# A minibinder for a Neisseriaceae single-stranded DNA-binding protein

The target, a single-stranded DNA-binding protein from Neisseriaceae: MIDGVLSGKLLLPPKTMYTVRGTEYVIAKMTVYGYANSNLQVENLDGDIIAFDRAVCAELKNKKQGDVFSILGTITPILKKKPSTGQELPLTLYITARKLYDGYVTDQARGKGKIFQVLGC

The 65-residue starting binder: STAYFFFYNRRGQLAMVIVVRNGRAILIWLRDGRVERQYRRVSRRTLRRILRRGRDFFRRHIASQ

Backbone model:
């Protein structure tokens, strides 16, 4: 796992969840954007987001399907294969969100609105 | 086509790169600026280009604000 910043689009409305002890957390699915040369949004990876921090949960709950935003968090790539065939399944990123930003963190040259911030530990 | 996903640690060093080419993933993990692990190997020349692109991306889009 690593700490990092990524950008993407919310695929479904966020879902509020509760632990058995009643502690709130929020889950969401996003498509994570990559670059193809100088172009943004050419390839996508599935991202599964979880948030525990109260402020992050509140921000995430306010996102709507189709919203573009960025996440600082812990990122874990998940590589799985079908047990029966060994066929590689599409890569998924598990993301524990620690901070959200509006817009993309990548290419500002296109004027798409953007937050450049830093890096995790 | 080829897509790149760059991840940086707190010090702004490249920590992981994901490259998706024709639906297949290449993963590169780095520690202290050096490659620690790879999933699906590439040539040394290709690896150098990928890492240079990721380091240049940080300077252009992240460090410069």

The site combined hydrophobic target residues, including Ile2, Leu6, Leu45, Ile75 and Pro77, with loops carrying Tyr35, Glu88 and Phe116. The binder laid its strands and helix against it, with Tyr4 hydrogen-bonded backbone to backbone with target Tyr35. All structures and binding effects here were computed, not measured, and may be mistaken.

Each mutant was made from the best design so far and compared with it. Its changes were dropped unless noted as kept.

## The first strand and the loop after it

The first mutant changed asparagine 9 to tyrosine and arginine 11 to isoleucine. Asn9 had grazed target Asp3 and Leu119, while Arg11 had no steady partner. Following these changes, predicted binding was greatly reduced. No reliable pose emerged, which such sparse contacts did not explain.

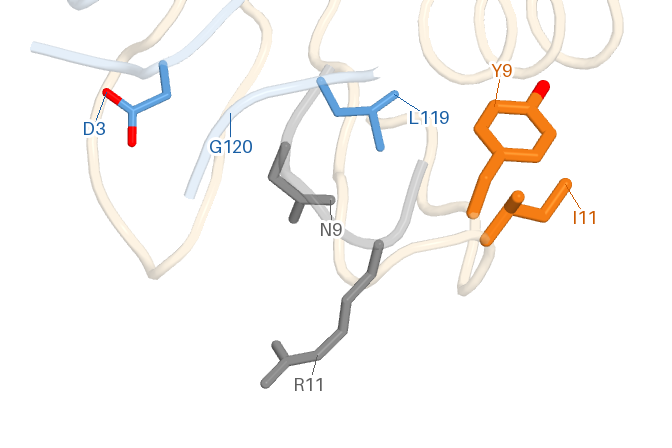
Asparagine 9 to tyrosine and arginine 11 to isoleucine, overlaid on the earlier pose near target Asp3, Leu119 and Gly120, with old side chains gray, new ones orange and target residues blue. Here and below, any dashes link polar atoms that lie close in one sampled model; the description keeps to bonds found in a majority of the models.

Next came threonine 2 to tyrosine and phenylalanine 7 to asparagine. Thr2 had brushed target Tyr35, Ala36 and Asn37, and Phe7 had packed against target Ile2, Leu6 and Ile75. Predicted binding dropped, and the placement became uncertain. A small polar amide probably suited that hydrophobic patch poorly, though the changes were not tested separately.

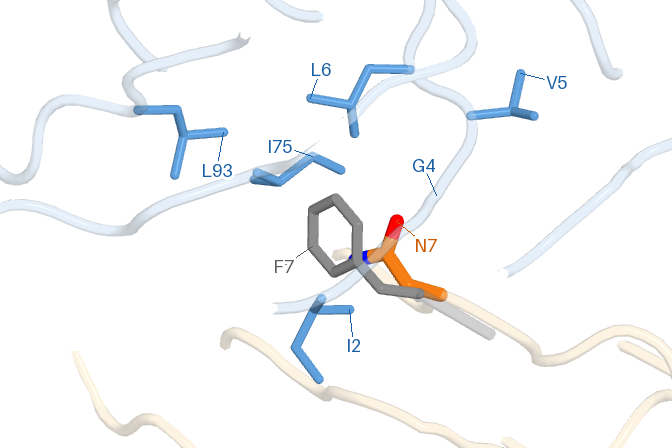
Phenylalanine 7 to asparagine, near target Ile2, Leu6, Ile75 and Leu93.

Glycine 12 to tyrosine was paired with isoleucine 62 to leucine. Gly12 had no lasting contact, while Ile62, in the helix, had rested on target Phe116. This mutant was predicted to bind much less avidly than the best design so far. It had no dependable pose, perhaps because the loop needed glycine's flexibility or the helix needed isoleucine's shape.

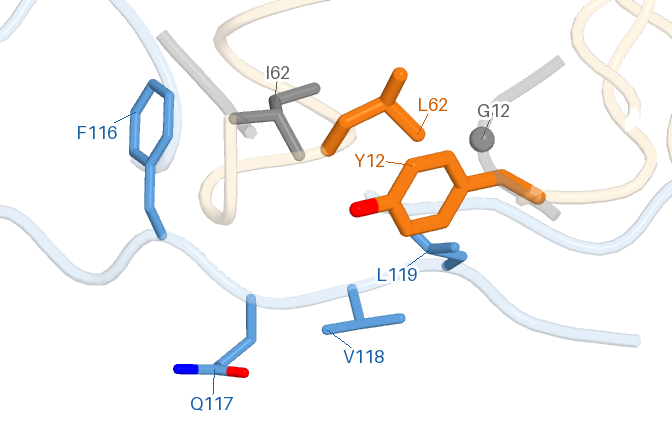
Isoleucine 62 to leucine and glycine 12 to tyrosine, overlaid on the earlier pose near target Phe116 to Leu119.

Another mutant changed tyrosine 8 to valine and phenylalanine 57 to tyrosine. Tyr8 had only skimmed target Asp3, Gly4 and Leu119, and Phe57 had packed against target Tyr35. The computed binding call was a large gain, and both changes were kept. Val8 formed a backbone hydrogen bond with target Val5 and leaned on target Phe116, while Tyr57 stayed on Tyr35. Binder Phe6, Phe7 and Ile62 picked up target Tyr35, Leu93 and Ala109, respectively. Closer strand pairing probably helped, although a backbone bond does not itself require valine.

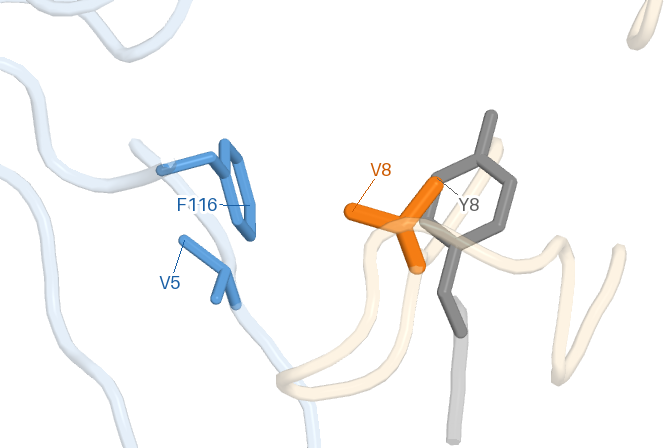
Tyrosine 8 to valine, with target Val5 and Phe116.

## Position 5 and the patch around target Leu45

Phenylalanine 5 to leucine came with asparagine 9 to histidine, alanine 25 to glycine and arginine 59 to alanine. Phe5 had packed against target Tyr33, Gly34, Glu43, Asn44 and Leu45. Asn9 had grazed target Asp3, Gly4 and Phe116, Ala25 had grazed target Leu79, Glu88 and Leu91, and Arg59 had no steady partner. The predicted effect on binding was strongly unfavorable, with no credible pose. Losing the ring was a plausible cause, though glycine might also have loosened the third strand.

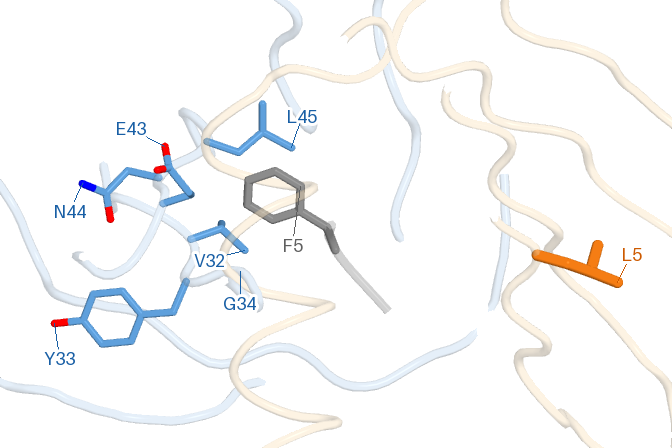
Phenylalanine 5 to leucine, overlaid on the earlier pose near target Val32 to Gly34 and Glu43 to Leu45.

Phenylalanine 5 to valine was combined with methionine 16 to isoleucine. Phe5 had covered the Leu45 patch, and Met16, on the second strand, had touched target Ile2, Ile75 and Pro77. Following these changes, modelled binding was sharply reduced. The binder found no convincing position, possibly because the shorter, branched side chains could not reach as far.

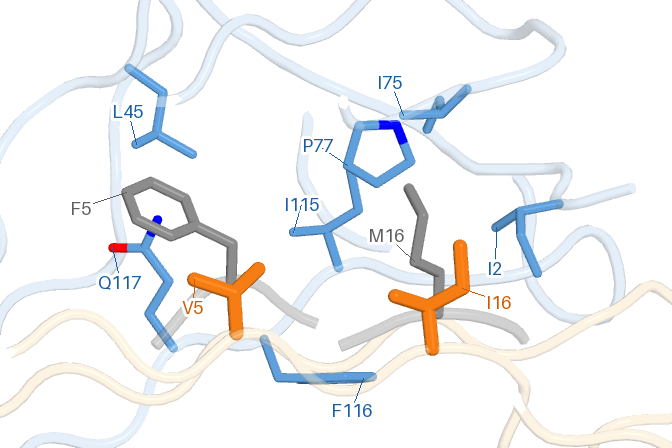
Phenylalanine 5 to valine and methionine 16 to isoleucine, with target residues including Ile2, Leu45, Ile75 and Pro77.

Phenylalanine 5 to tyrosine, on the same patch, was tried with glutamine 13 to arginine, at a loop position without steady contacts. Predicted binding dropped steeply. Tyr5 packed against target Val32, Tyr33, Gly34 and Leu45 and hydrogen-bonded to the backbone of Gly34 and Glu43, while Arg13 stayed free. The pose shifted, however. Binder Val20 and Phe58 gained packing, but Val8 lost its bond to target Val5, Phe7 left target Leu93 and Arg53 left target Tyr35. In this setting, the new contacts apparently did not make up for the disturbed pairing.

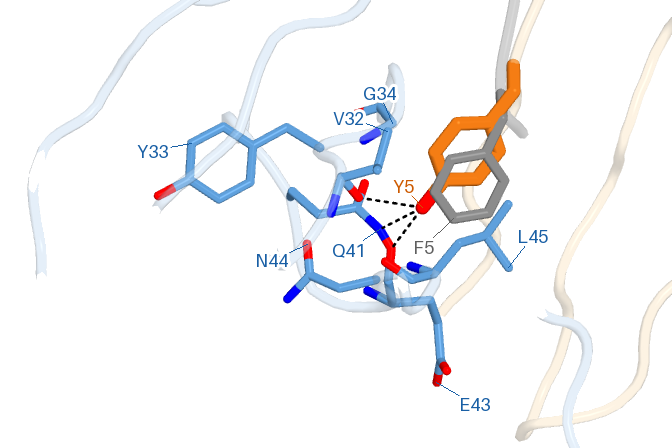
Phenylalanine 5 to tyrosine, with target Val32 to Gly34 and Glu43 to Leu45.

Phenylalanine 5 to tyrosine was then paired with arginine 10 to glutamate. Phe5 had sat on the Leu45 patch, and Arg10 had been close to the like charge of target Arg98. The mutant was expected to bind less avidly than the best design so far. Glu10 formed a salt bridge with Arg98 and touched target Leu72. Tyr5 bonded to the target Glu43 backbone but packed only against Gly34 and Leu45, while binder Arg53 and Ile62 lost target Tyr35 and Ala109. The thinner packing may have outweighed the improved charge match.

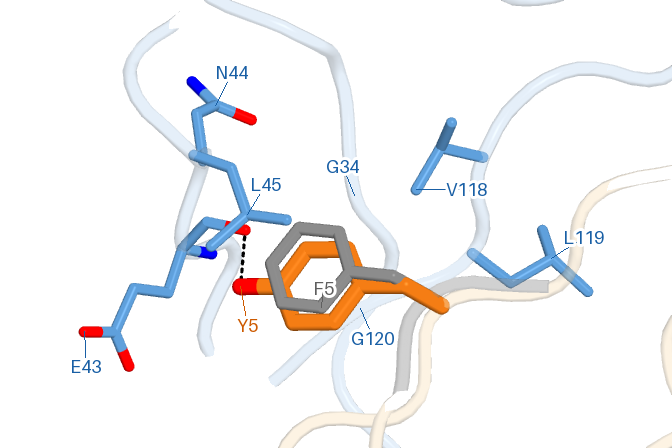
Phenylalanine 5 to tyrosine, with target residues including Gly34, Glu43, Asn44 and Leu45.

Phenylalanine 5 to tyrosine also came with valine 8 to aspartate. Besides the ring's contacts around Leu45, this involved the residue that had bonded to target Val5 and packed against Phe116. The predicted binding call was a loss. The binder took a different pose, with Asp8 making no steady contact and Tyr5 merely brushing target Phe116, Val118 and Cys121. Aspartate, charged and a poor strand former, probably undermined the pairing.

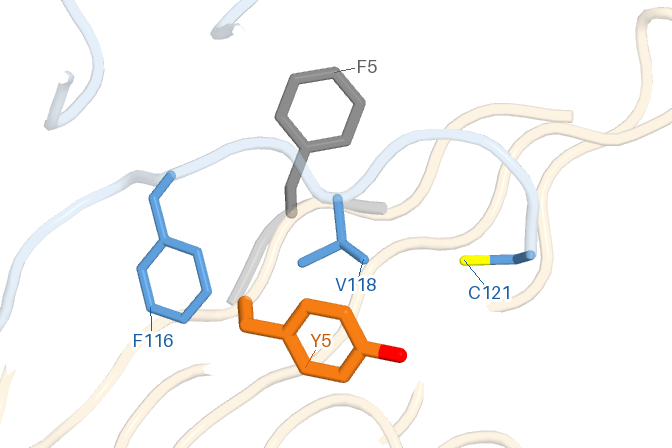
Phenylalanine 5 to tyrosine, with the old binder overlaid on the new pose near target Phe116, Val118 and Cys121.

## The sheet and its flanking loops

Glycine 12 to isoleucine was combined with arginine 59 to tyrosine. Gly12 had lightly touched target Phe116 and Leu119, and Arg59 had no regular contact. The computed effect on binding was highly unfavorable, and no pose was trustworthy. The contacts did not account for this, but a branched residue may have strained the loop.

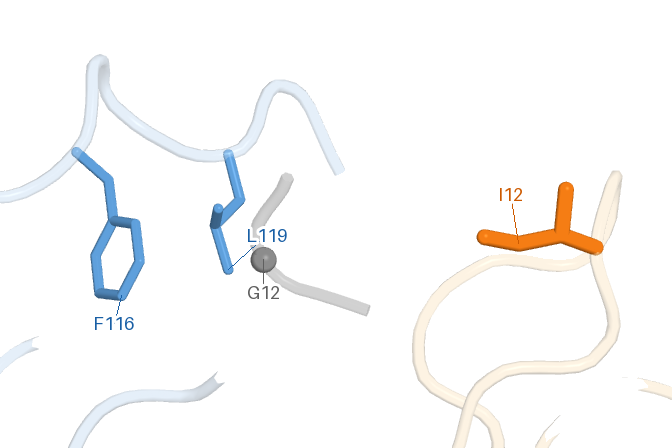
Glycine 12 to isoleucine, overlaid on the earlier pose near target Phe116 and Leu119.

The next mutant changed tyrosine 4 to methionine, arginine 11 to leucine, isoleucine 18 to valine and arginine 59 to valine. Tyr4 had both bonded to and packed against target Tyr35, Ile18 had packed against target Leu91, Arg11 had grazed target Leu119, and Arg59 had been free. Following these changes, predicted binding was much reduced. Met4 kept the backbone bond without the packing, Val18 still met Leu91, and Leu11 and Val59 found no steady partner. The pose shifted, and binder Arg53 and Ile62 lost target Tyr35 and Ala109. Reduced cover of Tyr35 may have contributed.

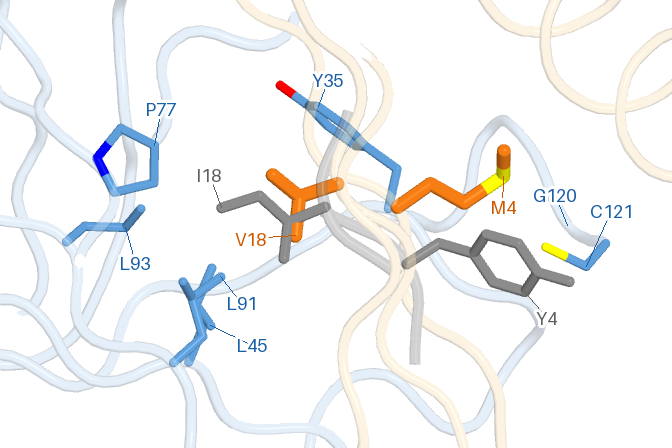
Tyrosine 4 to methionine and isoleucine 18 to valine, with target residues including Tyr35 and Leu91.

Phenylalanine 5 to leucine returned alongside glutamine 65 to methionine. Phe5 had spanned the Leu45 patch, while Gln65 had just reached target Ala109. Modelled binding dropped a long way. Leu5 held only Leu45, and Met65 brushed target Thr106, Ala109 and Gly111. As the pose moved, binder Phe6 left target Tyr35, Phe7 left Leu93 and Val8 lost its bond to Val5. Leucine seemed too small to seat the strand.

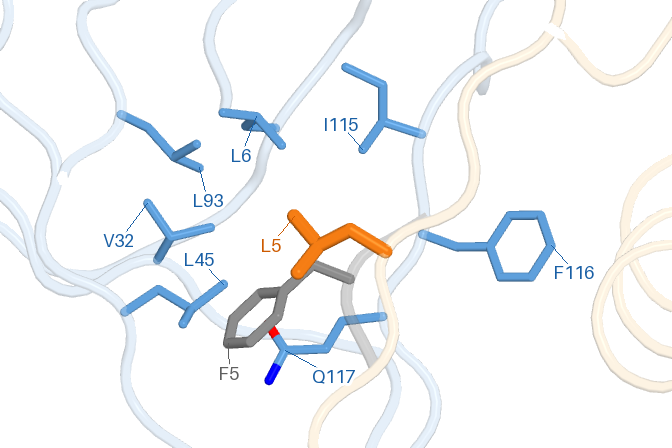
Phenylalanine 5 to leucine, with target residues including Leu6, Val32, Leu45 and Leu93.

Valine 8 to tyrosine was tried with arginine 10 to glutamate. Val8 had engaged target Val5 and Phe116, and Arg10 had faced target Arg98. The mutant was predicted to bind more avidly than the best design so far, and both changes were kept. Tyr8 preserved valine's contacts, while Glu10 packed against target Leu72 and made a backbone bond with target Gln117. Binder Phe58 gained Phe116, although Tyr4 and Arg53 stopped packing against target Tyr35 and Ile62 left Ala109. Relief of charge repulsion probably helped, even without a salt bridge, but neither change was tested alone.

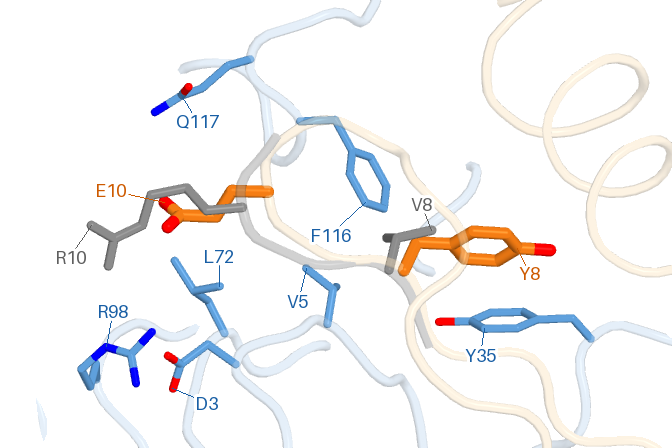
Arginine 10 to glutamate and valine 8 to tyrosine, with target residues including Val5, Leu72, Arg98, Phe116 and Gln117.

Phenylalanine 6 to leucine, alanine 15 to glutamate, arginine 24 to histidine and glutamine 65 to isoleucine came together. Phe6 had packed against target Tyr35 and Ala15 against target Ile2. Arg24 had grazed target Glu88, and Gln65 had no steady contact. The computed binding call was a large loss, with no settled pose. A charge beside Ile2 or the missing ring beside Tyr35 could have been responsible.

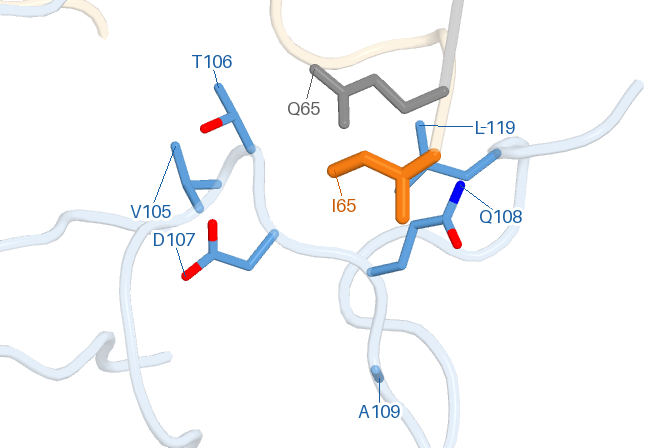
Glutamine 65 to isoleucine, overlaid on the earlier pose near target Val105 to Ala109.

Phenylalanine 5 to tyrosine and glutamine 13 to arginine were tried again, now with valine 20 to isoleucine and tyrosine 57 to phenylalanine. Phe5 had touched target Tyr33, Gly34, Asn44 and Leu45, Tyr57 had rested on target Tyr35, and Gln13 and Val20 had no steady partners. The predicted effect on binding was favorable, and all the changes were kept. Tyr5 added packing against target Val32 and hydrogen-bonded to the backbone of Asn44 and Leu45. Ile20 grazed Asn44, Phe57 moved onto target Leu40 and Thr106, and Arg13 remained free. Given tyrosine's earlier results at position 5, its value apparently depended on the rest of the binder, which here let it bond without disturbing the strand.

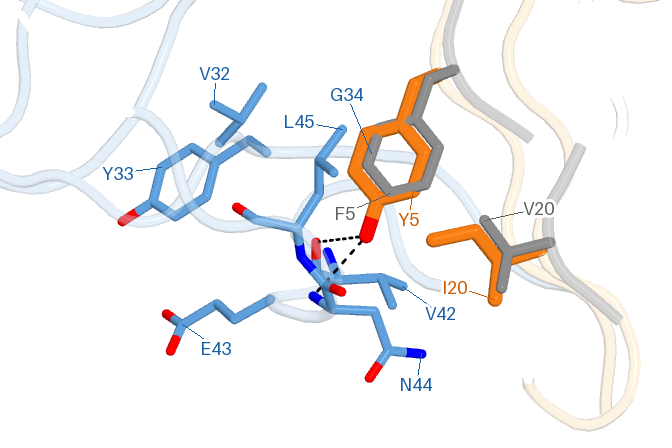
Phenylalanine 5 to tyrosine and valine 20 to isoleucine, with target Val32 to Gly34 and Val42 to Leu45.

## The second strand and the helix

Tyrosine 5 to phenylalanine came with methionine 16 to alanine, glutamine 38 to threonine and isoleucine 62 to leucine. Tyr5 had packed and bonded around target Leu45, Met16 had reached target Ile2, Ile75 and Pro77, Ile62 had touched target Val105 and Phe116, and Gln38 had been free. Following these changes, predicted binding was heavily reduced. Phe5 still packed but lacked the hydrogen bonds, and Ala16 touched only Ile2, although binder Phe7 gained Ile75. Leu62 traded Val105 for Thr106, and Thr38 stayed free. The lost bonds and the gap at position 16 were the likeliest causes.

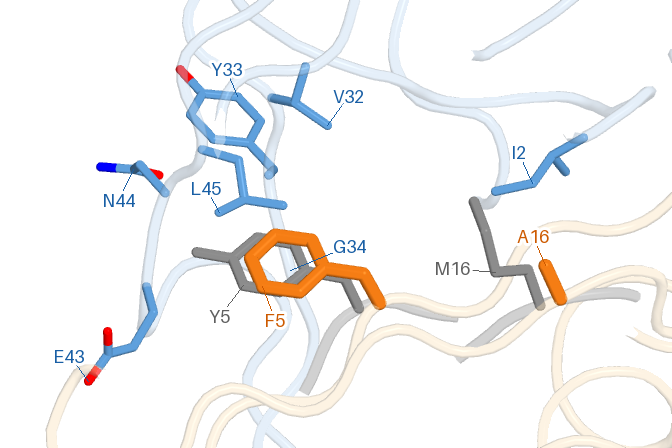
Tyrosine 5 to phenylalanine and methionine 16 to alanine, with target residues including Ile2, Tyr33, Asn44 and Leu45.

Phenylalanine 58 to tryptophan was paired with isoleucine 62 to valine. Both old residues had packed against target Phe116, and Ile62 also against Val105. Computed binding dropped. Trp58 moved to target Leu119 and Val62 to Gln117, while binder Phe7 gained target Ile75. Neither new residue held Phe116, suggesting that the original pair fitted it better.

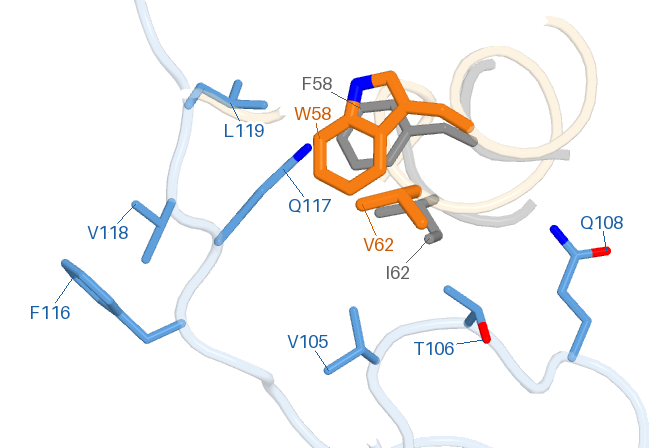
Isoleucine 62 to valine and phenylalanine 58 to tryptophan, with target residues including Val105, Phe116, Gln117 and Leu119.

Tyrosine 4 to phenylalanine was combined with methionine 16 to glutamine. Tyr4 had bonded to the target Tyr35 backbone, and Met16 had lain against target Ile2, Ile75 and Pro77. The mutant was expected to bind less avidly than the best design so far. Phe4 kept the bond, but Gln16 lost Ile75, even as binder Phe7 and Ile18 gained Ile75 and Pro77, respectively. A polar amide was probably a poor replacement for methionine among hydrophobic neighbors.

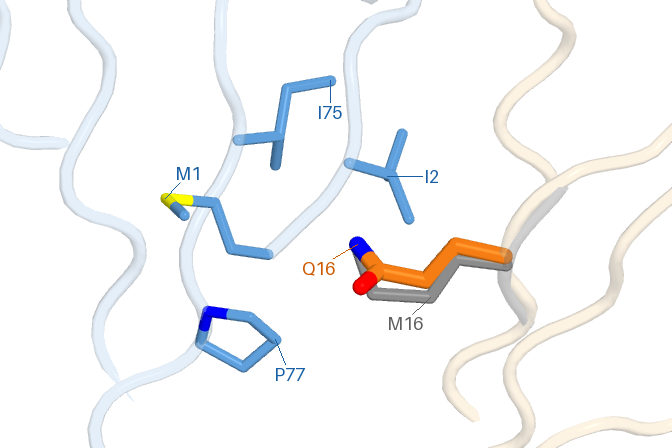
Methionine 16 to glutamine, with target Met1, Ile2, Ile75 and Pro77.

Tyrosine 8 to phenylalanine, arginine 11 to threonine, glycine 12 to alanine and isoleucine 18 to leucine were made together. Tyr8 had engaged target Val5 and Phe116, and Ile18 had packed against target Leu91. Arg11 had skimmed target Gln117 and Leu119, and Gly12 had skimmed Phe116. The predicted binding call was a large loss, with no reliable pose. The contacts singled out no cause, though every mutant that replaced Arg11 or Gly12 fared poorly, hinting that the loop's shape mattered.

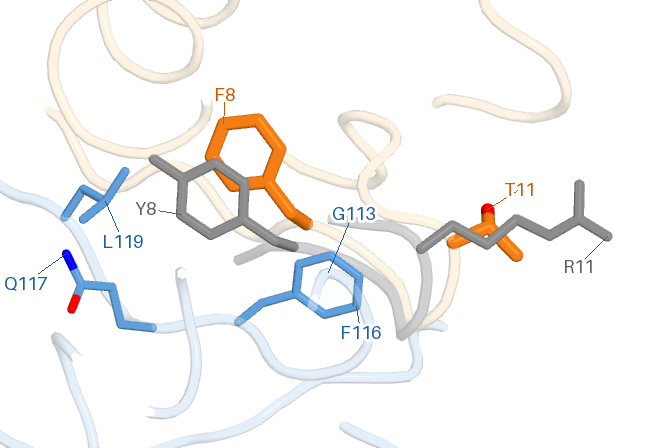
Tyrosine 8 to phenylalanine and arginine 11 to threonine, near target Gly113, Phe116, Gln117 and Leu119.

## The whole interface

The best design overall had this sequence: STAYYFFYNERGRLAMVIVIRNGRAILIWLRDGRVERQYRRVSRRTLRRILRRGRDFFRRHIASQ

It differed from the start at Tyr5, Glu10, Arg13 and Ile20, positions 8 and 57 having returned to their original residues. It was predicted to bind far better than the start, with a confidently modelled interface.

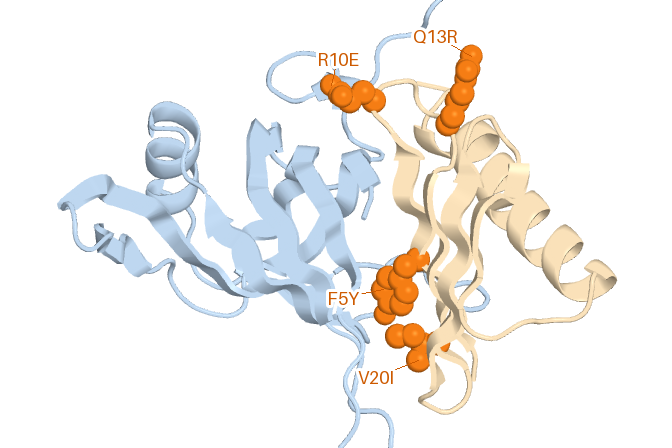
The final complex, with the target pale blue, the binder pale orange and side chains that differ from the start as orange spheres.

The predictions favored a first strand anchored by backbone bonds from binder position 4 to target Tyr35 and from position 8 to target Val5, with valine or tyrosine at 8. Position 5 appeared to need an aromatic ring over target Val32 to Gly34 and Leu45, with tyrosine favored only in the final setting. Glutamate at 10, near target Leu72 and Arg98, also paid off in only one of its combinations.

Hydrophobic binder residues carried much of the rest: Phe7 against target Ile2, Leu6 and Leu93, Met16 against Ile2, Ile75 and Pro77, Ile18 against Leu91, and Phe58 and Ile62 against Phe116. Binder Leu27, Trp29, Tyr39 and Arg40 met target Pro77, Leu79 and Glu88 but were never varied.

With the caveat that changes always came in groups, the predictions argued against aliphatic residues at binder position 5, small polar or charged ones at 7 and 8, a charge at 15, shorter or more polar ones at 16, reshaping the pair at 58 and 62, and replacing Arg11 or Gly12.